Client: The target is the nucleotide modification associated domain-containing protein from Halobacteria.

Target sequence: MDDGVTELEQRSRIYQDETIARIRVLEVPSSETYPRGVKYAFHYGVRGAPNPIIRFDNHHGPDELHLETETFELNRPALTTLRNAWIAALPAAKRSDWR

Starting antibody Fv: VH: QVQLVQSGAEVKKPGASVKVSCKAFGYTFTDYRIHWVRQAPGQGLEWVGWINPKSGTTKYAQKFQGRVTMTRDTSISTAYMELSRLRSDDTAVYYCARENLPDGQPRFDVWGQGTMVTVSS VL: DIQMTQSPSSVSASVGDRVTIACRASQDDENLLNWYQQRPGKAPQLLIYANDKLQSGVPSRFSGSGSGTDFTLTINSLQPEDFATYYCQQYVDYPLTFGGGTKLEIK

Structure prediction before any mutation:
Amino acid sequence: MDDGVTELEQRSRIYQDETIARIRVLEVPSSETYPRGVKYAFHYGVRGAPNPIIRFDNHHGPDELHLETETFELNRPALTTLRNAWIAALPAAKRSDWR
Amino acid sequence: QVQLVQSGAEVKKPGASVKVSCKAFGYTFTDYRIHWVRQAPGQGLEWVGWINPKSGTTKYAQKFQGRVTMTRDTSISTAYMELSRLRSDDTAVYYCARENLPDGQPRFDVWGQGTMVTVSS
Amino acid sequence: DIQMTQSPSSVSASVGDRVTIACRASQDDENLLNWYQQRPGKAPQLLIYANDKLQSGVPSRFSGSGSGTDFTLTINSLQPEDFATYYCQQYVDYPLTFGGGTKLEIK
């Protein structure tokens, strides 16, 4: 059954150094948690590790930056800004895979 | 042609060890990890672990940690899996498989023919 | 561990039929999902990787689709050589896990 969730982007890449990078962008029903109707994650980290190296998401509603064990709330960033910041934070050799 | 050729069938008693070999042909052995996957009679596929032939580093499924050792000999392009303290539920066909990874989309694109290991008293 | 659930466990079909096989992951597998074919007494062979990418040398009658946790292998116009067991596999998290298999039998 369609629950009103549409996958706008899903892309993952596993690297030989045992890291994973992924983008997930969903269109979801507008709600108190997702007032813009978008749920997203831009993730880079070691496979299986409990904390990312870097991750942007709004999983809990607020727009968040996760750096290792630390979390910072962001002020309503545009998705294109998040994508570009996330790409820039990747190791240099990996950036072209995502542009 | 690219292929993996495994050693022959083994019959073992409980408590023994077995060492299965997997020889690579037709490609640069050290460029691709080798995974081991087993299949009990009439059952599905179960991942055991991998070895990176270049470095010798390994990763094992937790279930096999402490009982499995994966090694390789790069001079003869051969990977090995040794499983110790065998029990009857280790009876299975053991496959080696090459991991294709460079495009970030990992898969097992080449498989050995399998080695039947039977553990019985 | 990510559990992979395949359905049906078996299906009977005729040459020329279209068959679909479902695979569900217990959590999102990031579209890092592969499909393998195993004929009786033989090693598995790769058909589809990364959800929908066809392995070189595999006939175009095979296709993969899906996203998130729900994935499908489709075989258009079954051929005699397609009667085999099919496995999905997730490649997101260790241990790597396979579905329980779907046996495709001639009707």
């Amino acid at each position: 059954m369609d629950d009103g969730v549409t996958e706008l982007e899903q892309r993952s890449r596993i690297y030989q150094d045992e890291t994973i990078a992924r983008i997930r962008v969903l269109e979801v029903p507008s709600s108190e948690t997702y007032p813009r109707g978008v749920k997203y994650a831009f993730h880079y980290g070691v496979r299986g590790a409990p904390n990312p190296i870097i991750r942007f998401d709004n999983h809990h509603g607020p727009d968040e930056l996760h750096l290792e064990t630390e979390t910072f709330e962001l002020n309503r960033p545009a998705l294109t800004t998040l994508r570009n910041a996330w790409i820039a934070a990747l190791p240099a050799a990996k950036r072209s895979d995502w542009r | 042609q690219v292929q993996l050729v495994q050693s022959g069938a083994e019959v073992k008693k409980p408590g023994a060890s077995v060492k299965v070999s997997c020889k690579a042909f037709g490609y640069t052995f050290t460029d691709y990890r080798i995974h081991w996957v087993r299949q009990a009679p009439g059952q599905g596929l179960e991942w055991v672990g991998w070895i990176n032939p270049k470095s010798g580093t390994t990763k094992y499924a937790q279930k096999f940690q402490g009982r499995v050792t994966m090694t390789r000999d790069t001079s003869i392009s051969t990977a090995y899996m040794e499983l110790s303290r065998l029990r009857s539920d280790d009876t299975a066909v053991y496959y080696c498989a090459r991991e294709n990874l460079p495009d970030g989309q990992p898969r097992f694109d080449v498989w050995g023919q399998g080695t039947m290991v039977t553990v019985s008293s | 561990d990510i559990q992979m659930t395949q359905s049906p466990s078996s299906v009977s079909a005729s040459v020329g039929d279209r068959v679909t096989i479902a695979c569900r992951a217990s959590q999102d597998d990031e579209n890092l999902l592969n499909w393998y074919q195993q004929r009786p007494g033989k090693a598995p062979q790769l058909l589809i990787y990364a959800n929908d990418k066809l392995q070189s040398g595999v006939p175009s009658r095979f296709s993969g689709s899906g996203s998130g946790t729900d994935f499908t292998l489709t075989i258009n116009s079954l051929q005699p050589e397609d009667f085999a067991t099919y496995y999905c596999q997730q490649y997101v998290d260790y241990p790597l896990t396979f579905g329980g298999g779907t046996k495709l039998e001639i009707k």

Consultant: All structures and effects on binding here are a prediction model's presumably reasonable guesses, not measurements.

Client: Numbering sequentially along the heavy chain (HC) and light chain (LC), what does HC Leu101Asn + LC Tyr94Ala do?

Consultant: It is predicted to weaken binding greatly, leaving no reliable pose. In the parent, HC Leu101 rests against target Ile14 and Gln16, while LC Tyr94 packs against and hydrogen-bonds to target Glu18 and Arg47. Asparagine is less hydrophobic and alanine lacks both ring and hydroxyl, so either could be responsible.

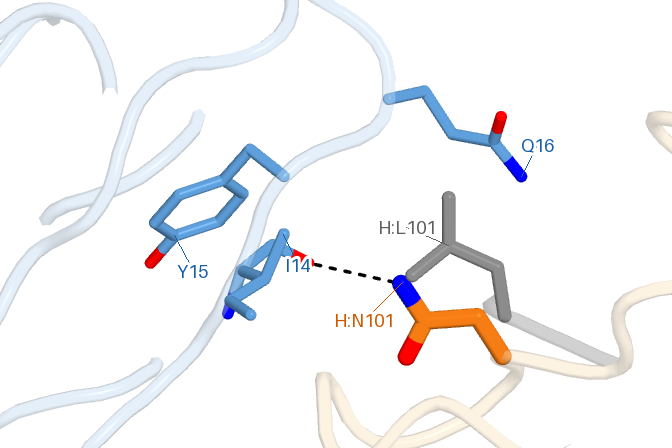
HC Leu101Asn near target Ile14, Tyr15 and Gln16, with the old side chain gray, the new one orange and target residues blue. In every panel, a dashed line is a polar contact in that particular model; the text goes by what most predictions agree on, which may be fewer bonds.

Client: What about HC Gly104Asp?

Consultant: Computed binding goes down sharply. The glycine makes a backbone-to-backbone hydrogen bond with target Ile14, and with aspartate the antibody has no clear placement. A short, charged side chain may be hard to accommodate against this strand.

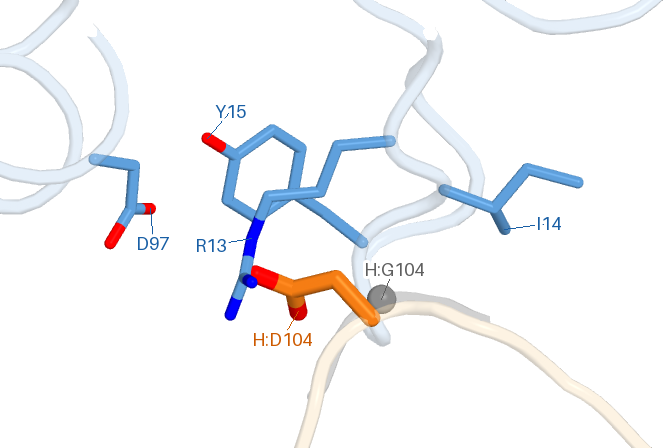
HC Gly104Asp laid onto the parent's pose, near target Arg13, Ile14 and Tyr15.

Client: And LC Tyr91Val?

Consultant: This is predicted to strengthen binding, and it becomes the parent. Both residues hydrogen-bond to target Arg47 through their backbone, which needs no ring. Elsewhere, HC Arg33 gains a bond to the target Gln16 backbone, while HC Gln105 loses one to the target Ser12 backbone. That exchange does not clearly explain the gain.

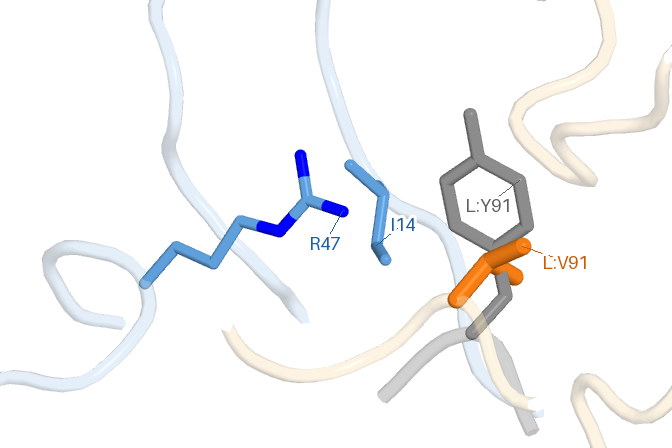
LC Tyr91Val beside target Ile14 and Arg47.

Client: How does HC Leu101Gly + HC Asp103Lys fare?

Consultant: Computed binding drops steeply, and no dependable pose emerges. Glycine removes the side chain lying against target Ile14 and Gln16. HC Asp103 bonds to target Arg13 through its backbone, but lysine there could repel that arginine. The two effects cannot be separated.

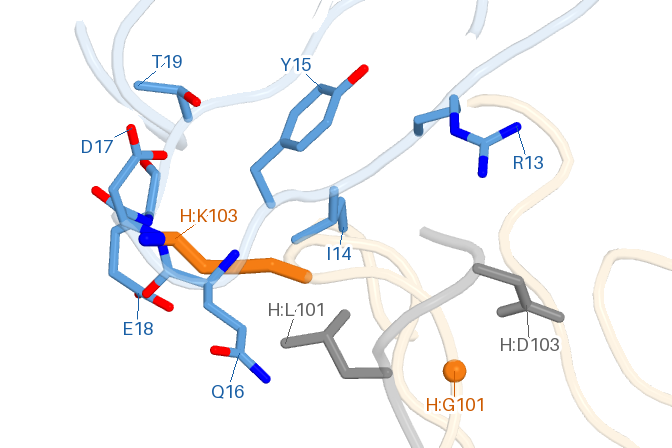
HC Leu101Gly + HC Asp103Lys laid onto the parent's pose, along target Arg13 to Thr19.

Client: What happens with HC Leu101Asp + LC Tyr94His?

Consultant: Binding is predicted to weaken greatly, again without a settled pose. Aspartate brings charge to hydrophobic target Ile14, and the shorter histidine may fail to reproduce tyrosine's bonds to target Glu18 and Arg47.

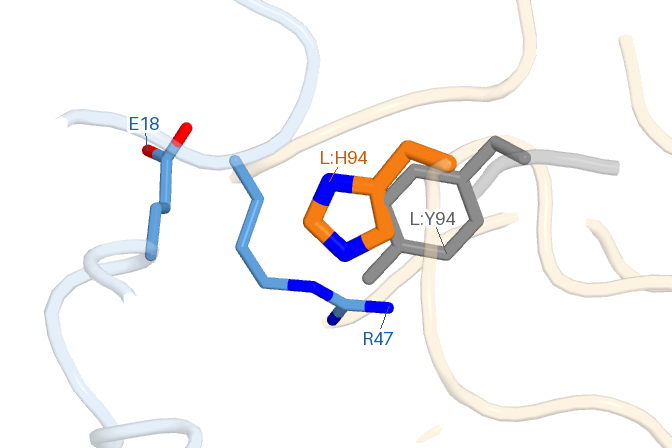
LC Tyr94His beside target Glu18 and Arg47.

Client: And HC Arg33Leu + LC Leu32Arg?

Consultant: Computed binding goes far down, and the pose is uncertain. Leucine cannot replace the salt bridge from HC Arg33 to target Glu18. Meanwhile, a long, charged arginine probably fits poorly where LC Leu32 nestles against target Ser12 and Ile14.

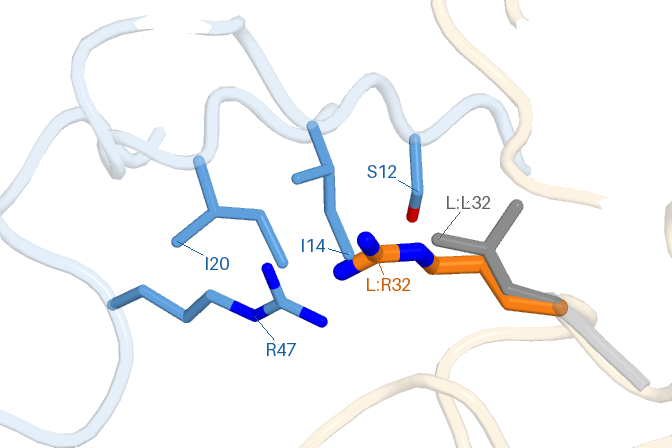
LC Leu32Arg laid onto the parent's pose, near target Ser12, Ile14, Ile20 and Arg47.

Client: What of HC Arg33Gly + HC Gly104Ala + LC Leu96Gly?

Consultant: Together they are predicted to weaken binding severely, with no trustworthy pose. They remove the arginine that pairs with target Glu18, add a methyl where the backbone meets target Ile14, and remove a leucine that grazes target Arg47. No single substitution can be blamed.

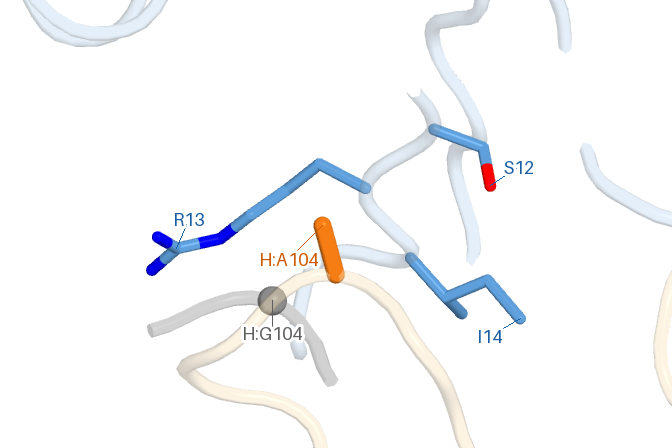
HC Gly104Ala beside target Ser12, Arg13 and Ile14.

Client: How about HC Gln105Leu + LC Asn31Ile?

Consultant: Computed binding is essentially unchanged, so the parent stays. HC position 105 only brushes target Ser12 either way, and LC position 31 loosens its contact with target Gln10. LC Glu30 loses its hydrogen bonds to target Ser12 but gains packing against target Arg24. Neither replaced amide seems essential.

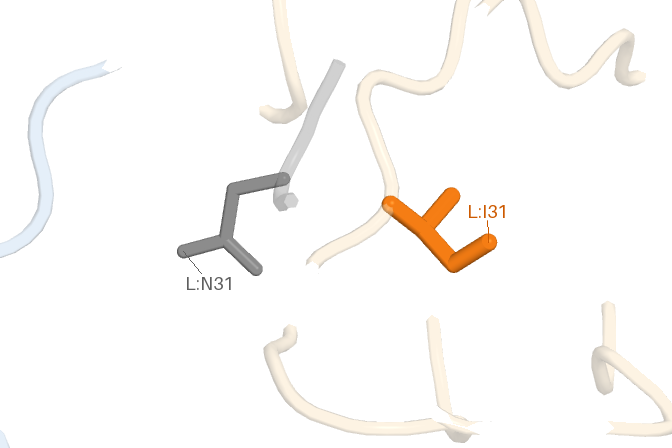
LC Asn31Ile with the parent laid onto the new pose and no target residue close enough to draw.

Client: What does HC Gly104Leu do?

Consultant: It is predicted to weaken binding greatly. The backbone bond to target Ile14 survives, and leucine adds packing against target Arg13 and Tyr15, but HC Leu101 loses its contact with target Ile14. The new side chain may gain its contacts at a neighbor's expense.

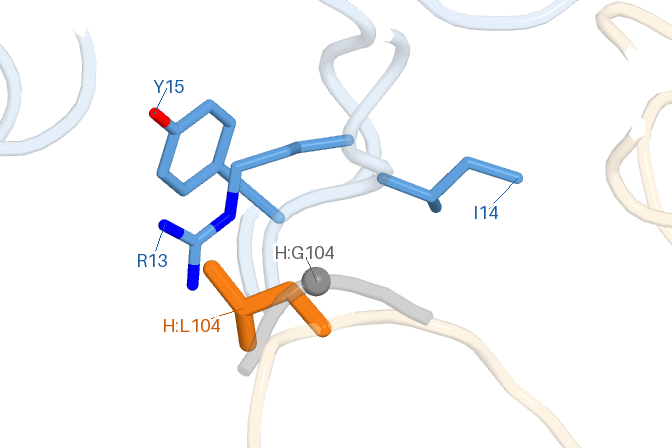
HC Gly104Leu beside target Arg13, Ile14 and Tyr15.

Client: And HC Arg33Thr?

Consultant: Computed binding goes down. Threonine makes no lasting contact, giving up the salt bridge to target Glu18 and the bond to the target Gln16 backbone. HC Trp50 now leans on target Glu18, apparently without compensating. Arginine seems worthwhile here despite the nearby positive charge of target Arg47.

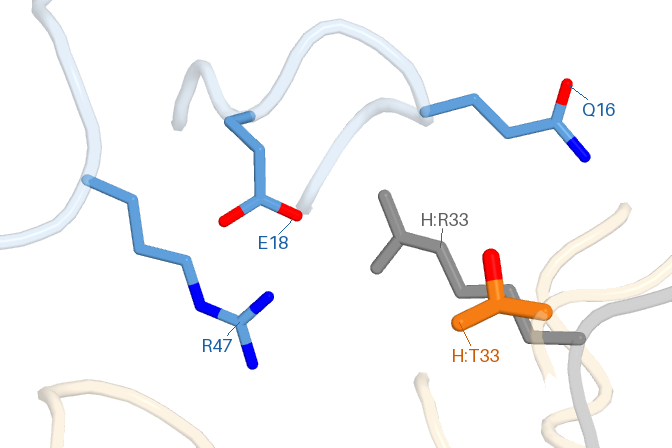
HC Arg33Thr near target Gln16, Glu18 and Arg47.

Client: What about HC Leu101Phe + HC Gly104Gln?

Consultant: Predicted binding holds about level, and the parent is kept. Phenylalanine preserves the packing against target Ile14 and Gln16. Glutamine keeps the backbone bond, lies along target Arg13 to Tyr15, and hydrogen-bonds to target Arg13. So HC position 104 can accept a side chain, perhaps because this one is flexible and polar but uncharged, though phenylalanine could be offsetting a cost.

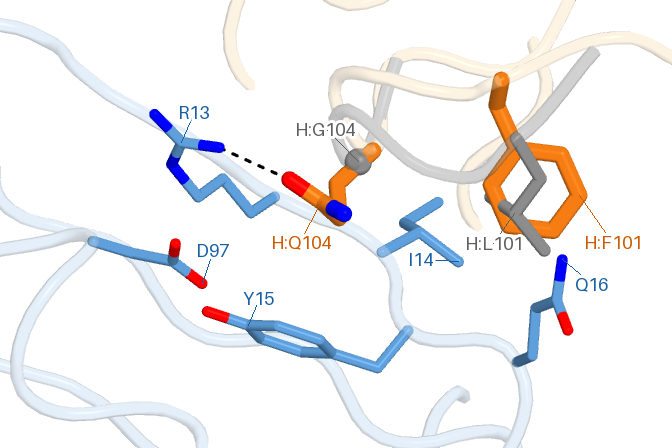
HC Leu101Phe + HC Gly104Gln near target Arg13 to Gln16 and Asp97.

Client: How does LC Glu30Asp + LC Asn31Gly fare?

Consultant: Computed binding goes up, making this the parent. Aspartate keeps the salt bridge to target Arg22 and the backbone bonds to target Gln10 and Ser12, but loses a side-chain bond to Ser12 and packing against target Ile20. Glycine hardly reaches target Gln10. These contacts do not explain the gain; glycine might let the loop adopt a more comfortable shape.

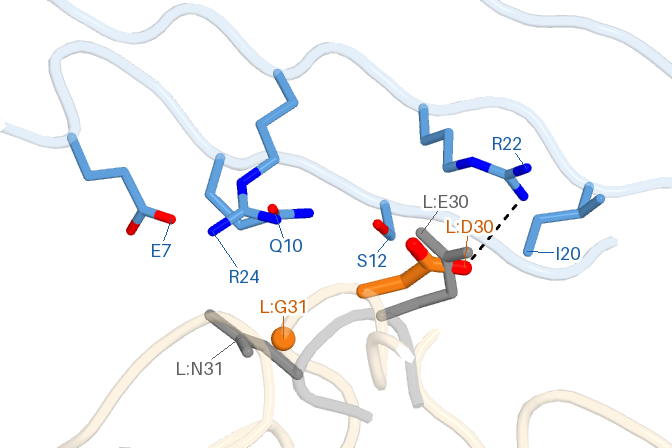
LC Glu30Asp + LC Asn31Gly near target Gln10, Ser12, Ile20 and Arg22.

Client: And HC Arg33Lys + LC Leu32Ile + LC Val92Ser?

Consultant: This variant is predicted to weaken binding greatly, although lysine still pairs with target Glu18. Isoleucine keeps contact with target Ile14 but not Ser12, and serine loses valine's backbone bond to target Arg47. LC Asp30 also loses its backbone bond to target Ser12. Even modest side-chain changes can apparently disturb backbone contacts.

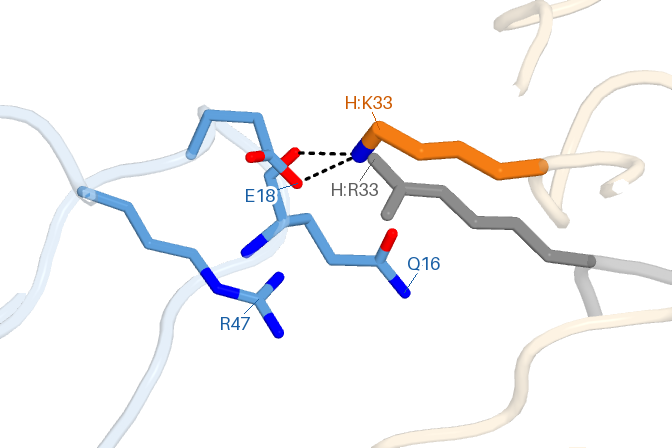
HC Arg33Lys near target Gln16, Glu18 and Arg47.

Client: What happens with HC Arg33His + HC Trp50Tyr + LC Leu32Tyr?

Consultant: Computed binding falls sharply, and the pose shifts. Histidine loses the salt bridge to target Glu18, although HC Tyr50 hydrogen-bonds to that residue, which tryptophan only skimmed. LC Tyr32 trades target Ile14 for Arg22, and the binder loses backbone bonds to target Ser12 and Arg13. New contacts, including a salt bridge from HC Glu99 to target Arg47, seem insufficient to compensate.

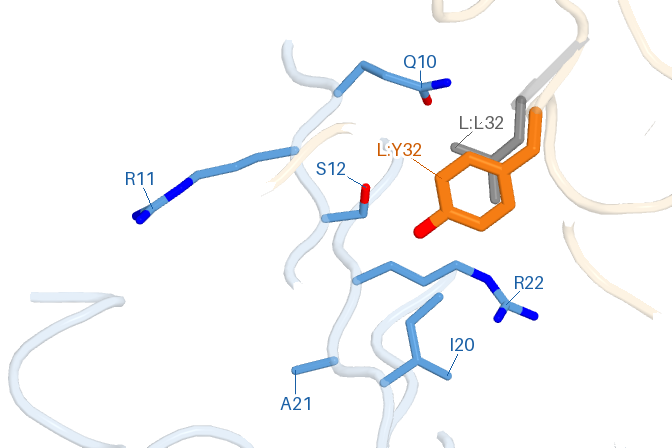
LC Leu32Tyr near target Ser12, Ile20 and Arg22, with the parent laid onto the new pose.

Client: What about HC Asp103Glu?

Consultant: It leaves computed binding about the same and is not adopted. Either residue bonds to target Arg13 through its backbone, which probably explains why a longer acidic side chain matters little.

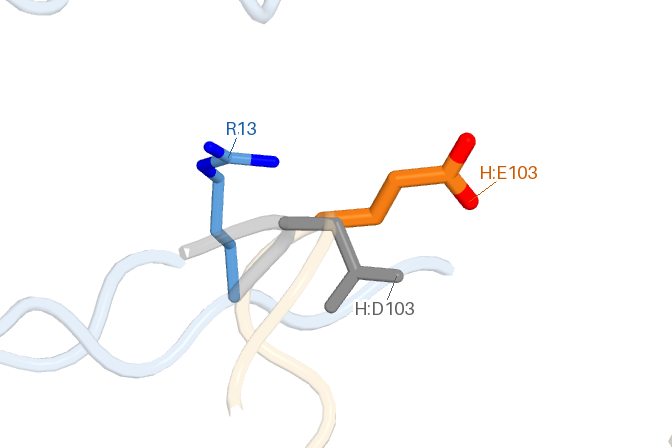
HC Asp103Glu beside target Arg13.

Client: And HC Asp103Glu + HC Gly104Asp + LC Val92Asn?

Consultant: Binding is predicted to weaken greatly, with no reliable pose. In the parent, these positions make backbone bonds to target Arg13, Ile14 and Arg47, respectively. HC Gly104Asp is the likeliest cause, since it is so damaging alone, though LC Val92Asn may contribute.

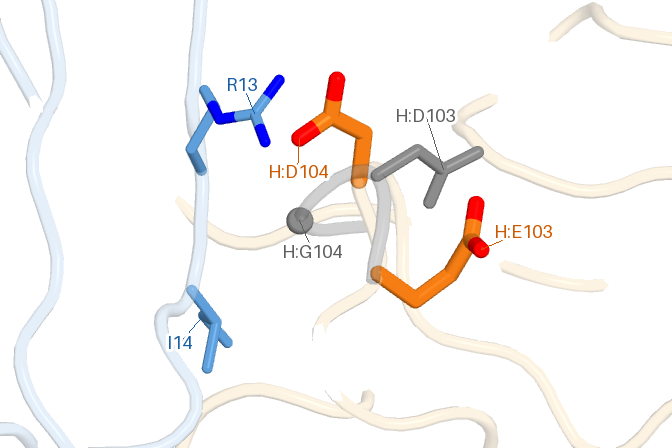
HC Asp103Glu + HC Gly104Asp laid onto the parent's pose, beside target Arg13 and Ile14.

Client: How about HC Asn100Asp + HC Asp103Glu + LC Asp30Phe?

Consultant: Computed binding goes up, and all three are carried forward. Phenylalanine gives up the salt bridge to target Arg22 but spreads across target Ile20, Arg22 and His43, keeping its backbone bonds. LC Asp28 switches its salt bridge from target Arg24 to Arg22, and LC Ser67 gains hydrogen bonds to target Glu7 and Arg24. HC position 100 has no persistent contact before or after, and HC Glu103 keeps the bond to target Arg13. The ring is a plausible source of the gain, but no variant isolates it.

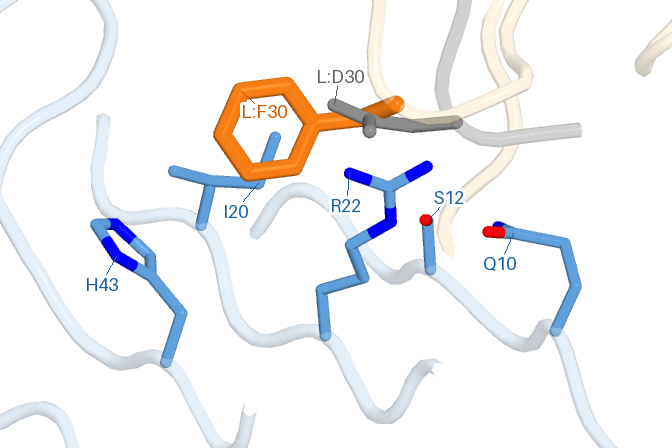
LC Asp30Phe near target Gln10, Ser12, Ile20, Arg22 and His43.

Client: Which design is best overall?

Consultant: That last variant, with a confidently modelled interface and far stronger predicted binding than the start. Relative to the start, it carries HC Asn100Asp + HC Asp103Glu + LC Glu30Phe + LC Asn31Gly + LC Tyr91Val.

Its sequence: VH: QVQLVQSGAEVKKPGASVKVSCKAFGYTFTDYRIHWVRQAPGQGLEWVGWINPKSGTTKYAQKFQGRVTMTRDTSISTAYMELSRLRSDDTAVYYCAREDLPEGQPRFDVWGQGTMVTVSS VL: DIQMTQSPSSVSASVGDRVTIACRASQDDFGLLNWYQQRPGKAPQLLIYANDKLQSGVPSRFSGSGSGTDFTLTINSLQPEDFATYYCQQVVDYPLTFGGGTKLEIK

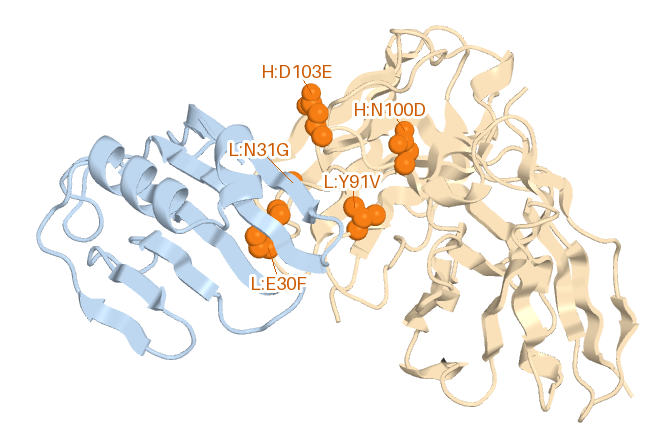
The whole final complex, with the target pale blue, the binder pale orange and side chains that differ from the start as orange spheres.

Client: What does this target want from a binder?

Consultant: The predictions favor preserving the binder's backbone hydrogen bonds: HC positions 103 and 104 to target Arg13 and Ile14, LC position 30 to target Gln10 and Ser12, and LC Val91 and Val92 to target Arg47.

Among side chains, they favor HC Arg33 opposite target Glu18, LC Tyr94 spanning target Glu18 and Arg47, and hydrophobic LC Leu32 and HC Pro106 against target Ile14. HC position 101 does best with leucine or phenylalanine. An aromatic ring appears to suit LC position 30, followed by glycine, with LC Asp28 pairing with target Arg22. Apart from HC Arg33, these side-chain preferences rest on combined substitutions or contacts alone.

The predictions argue against aspartate or leucine at HC position 104, where glycine is safest. More tentatively, they disfavor small or polar residues at HC position 101 and replacing LC Leu32, Val92 or Tyr94.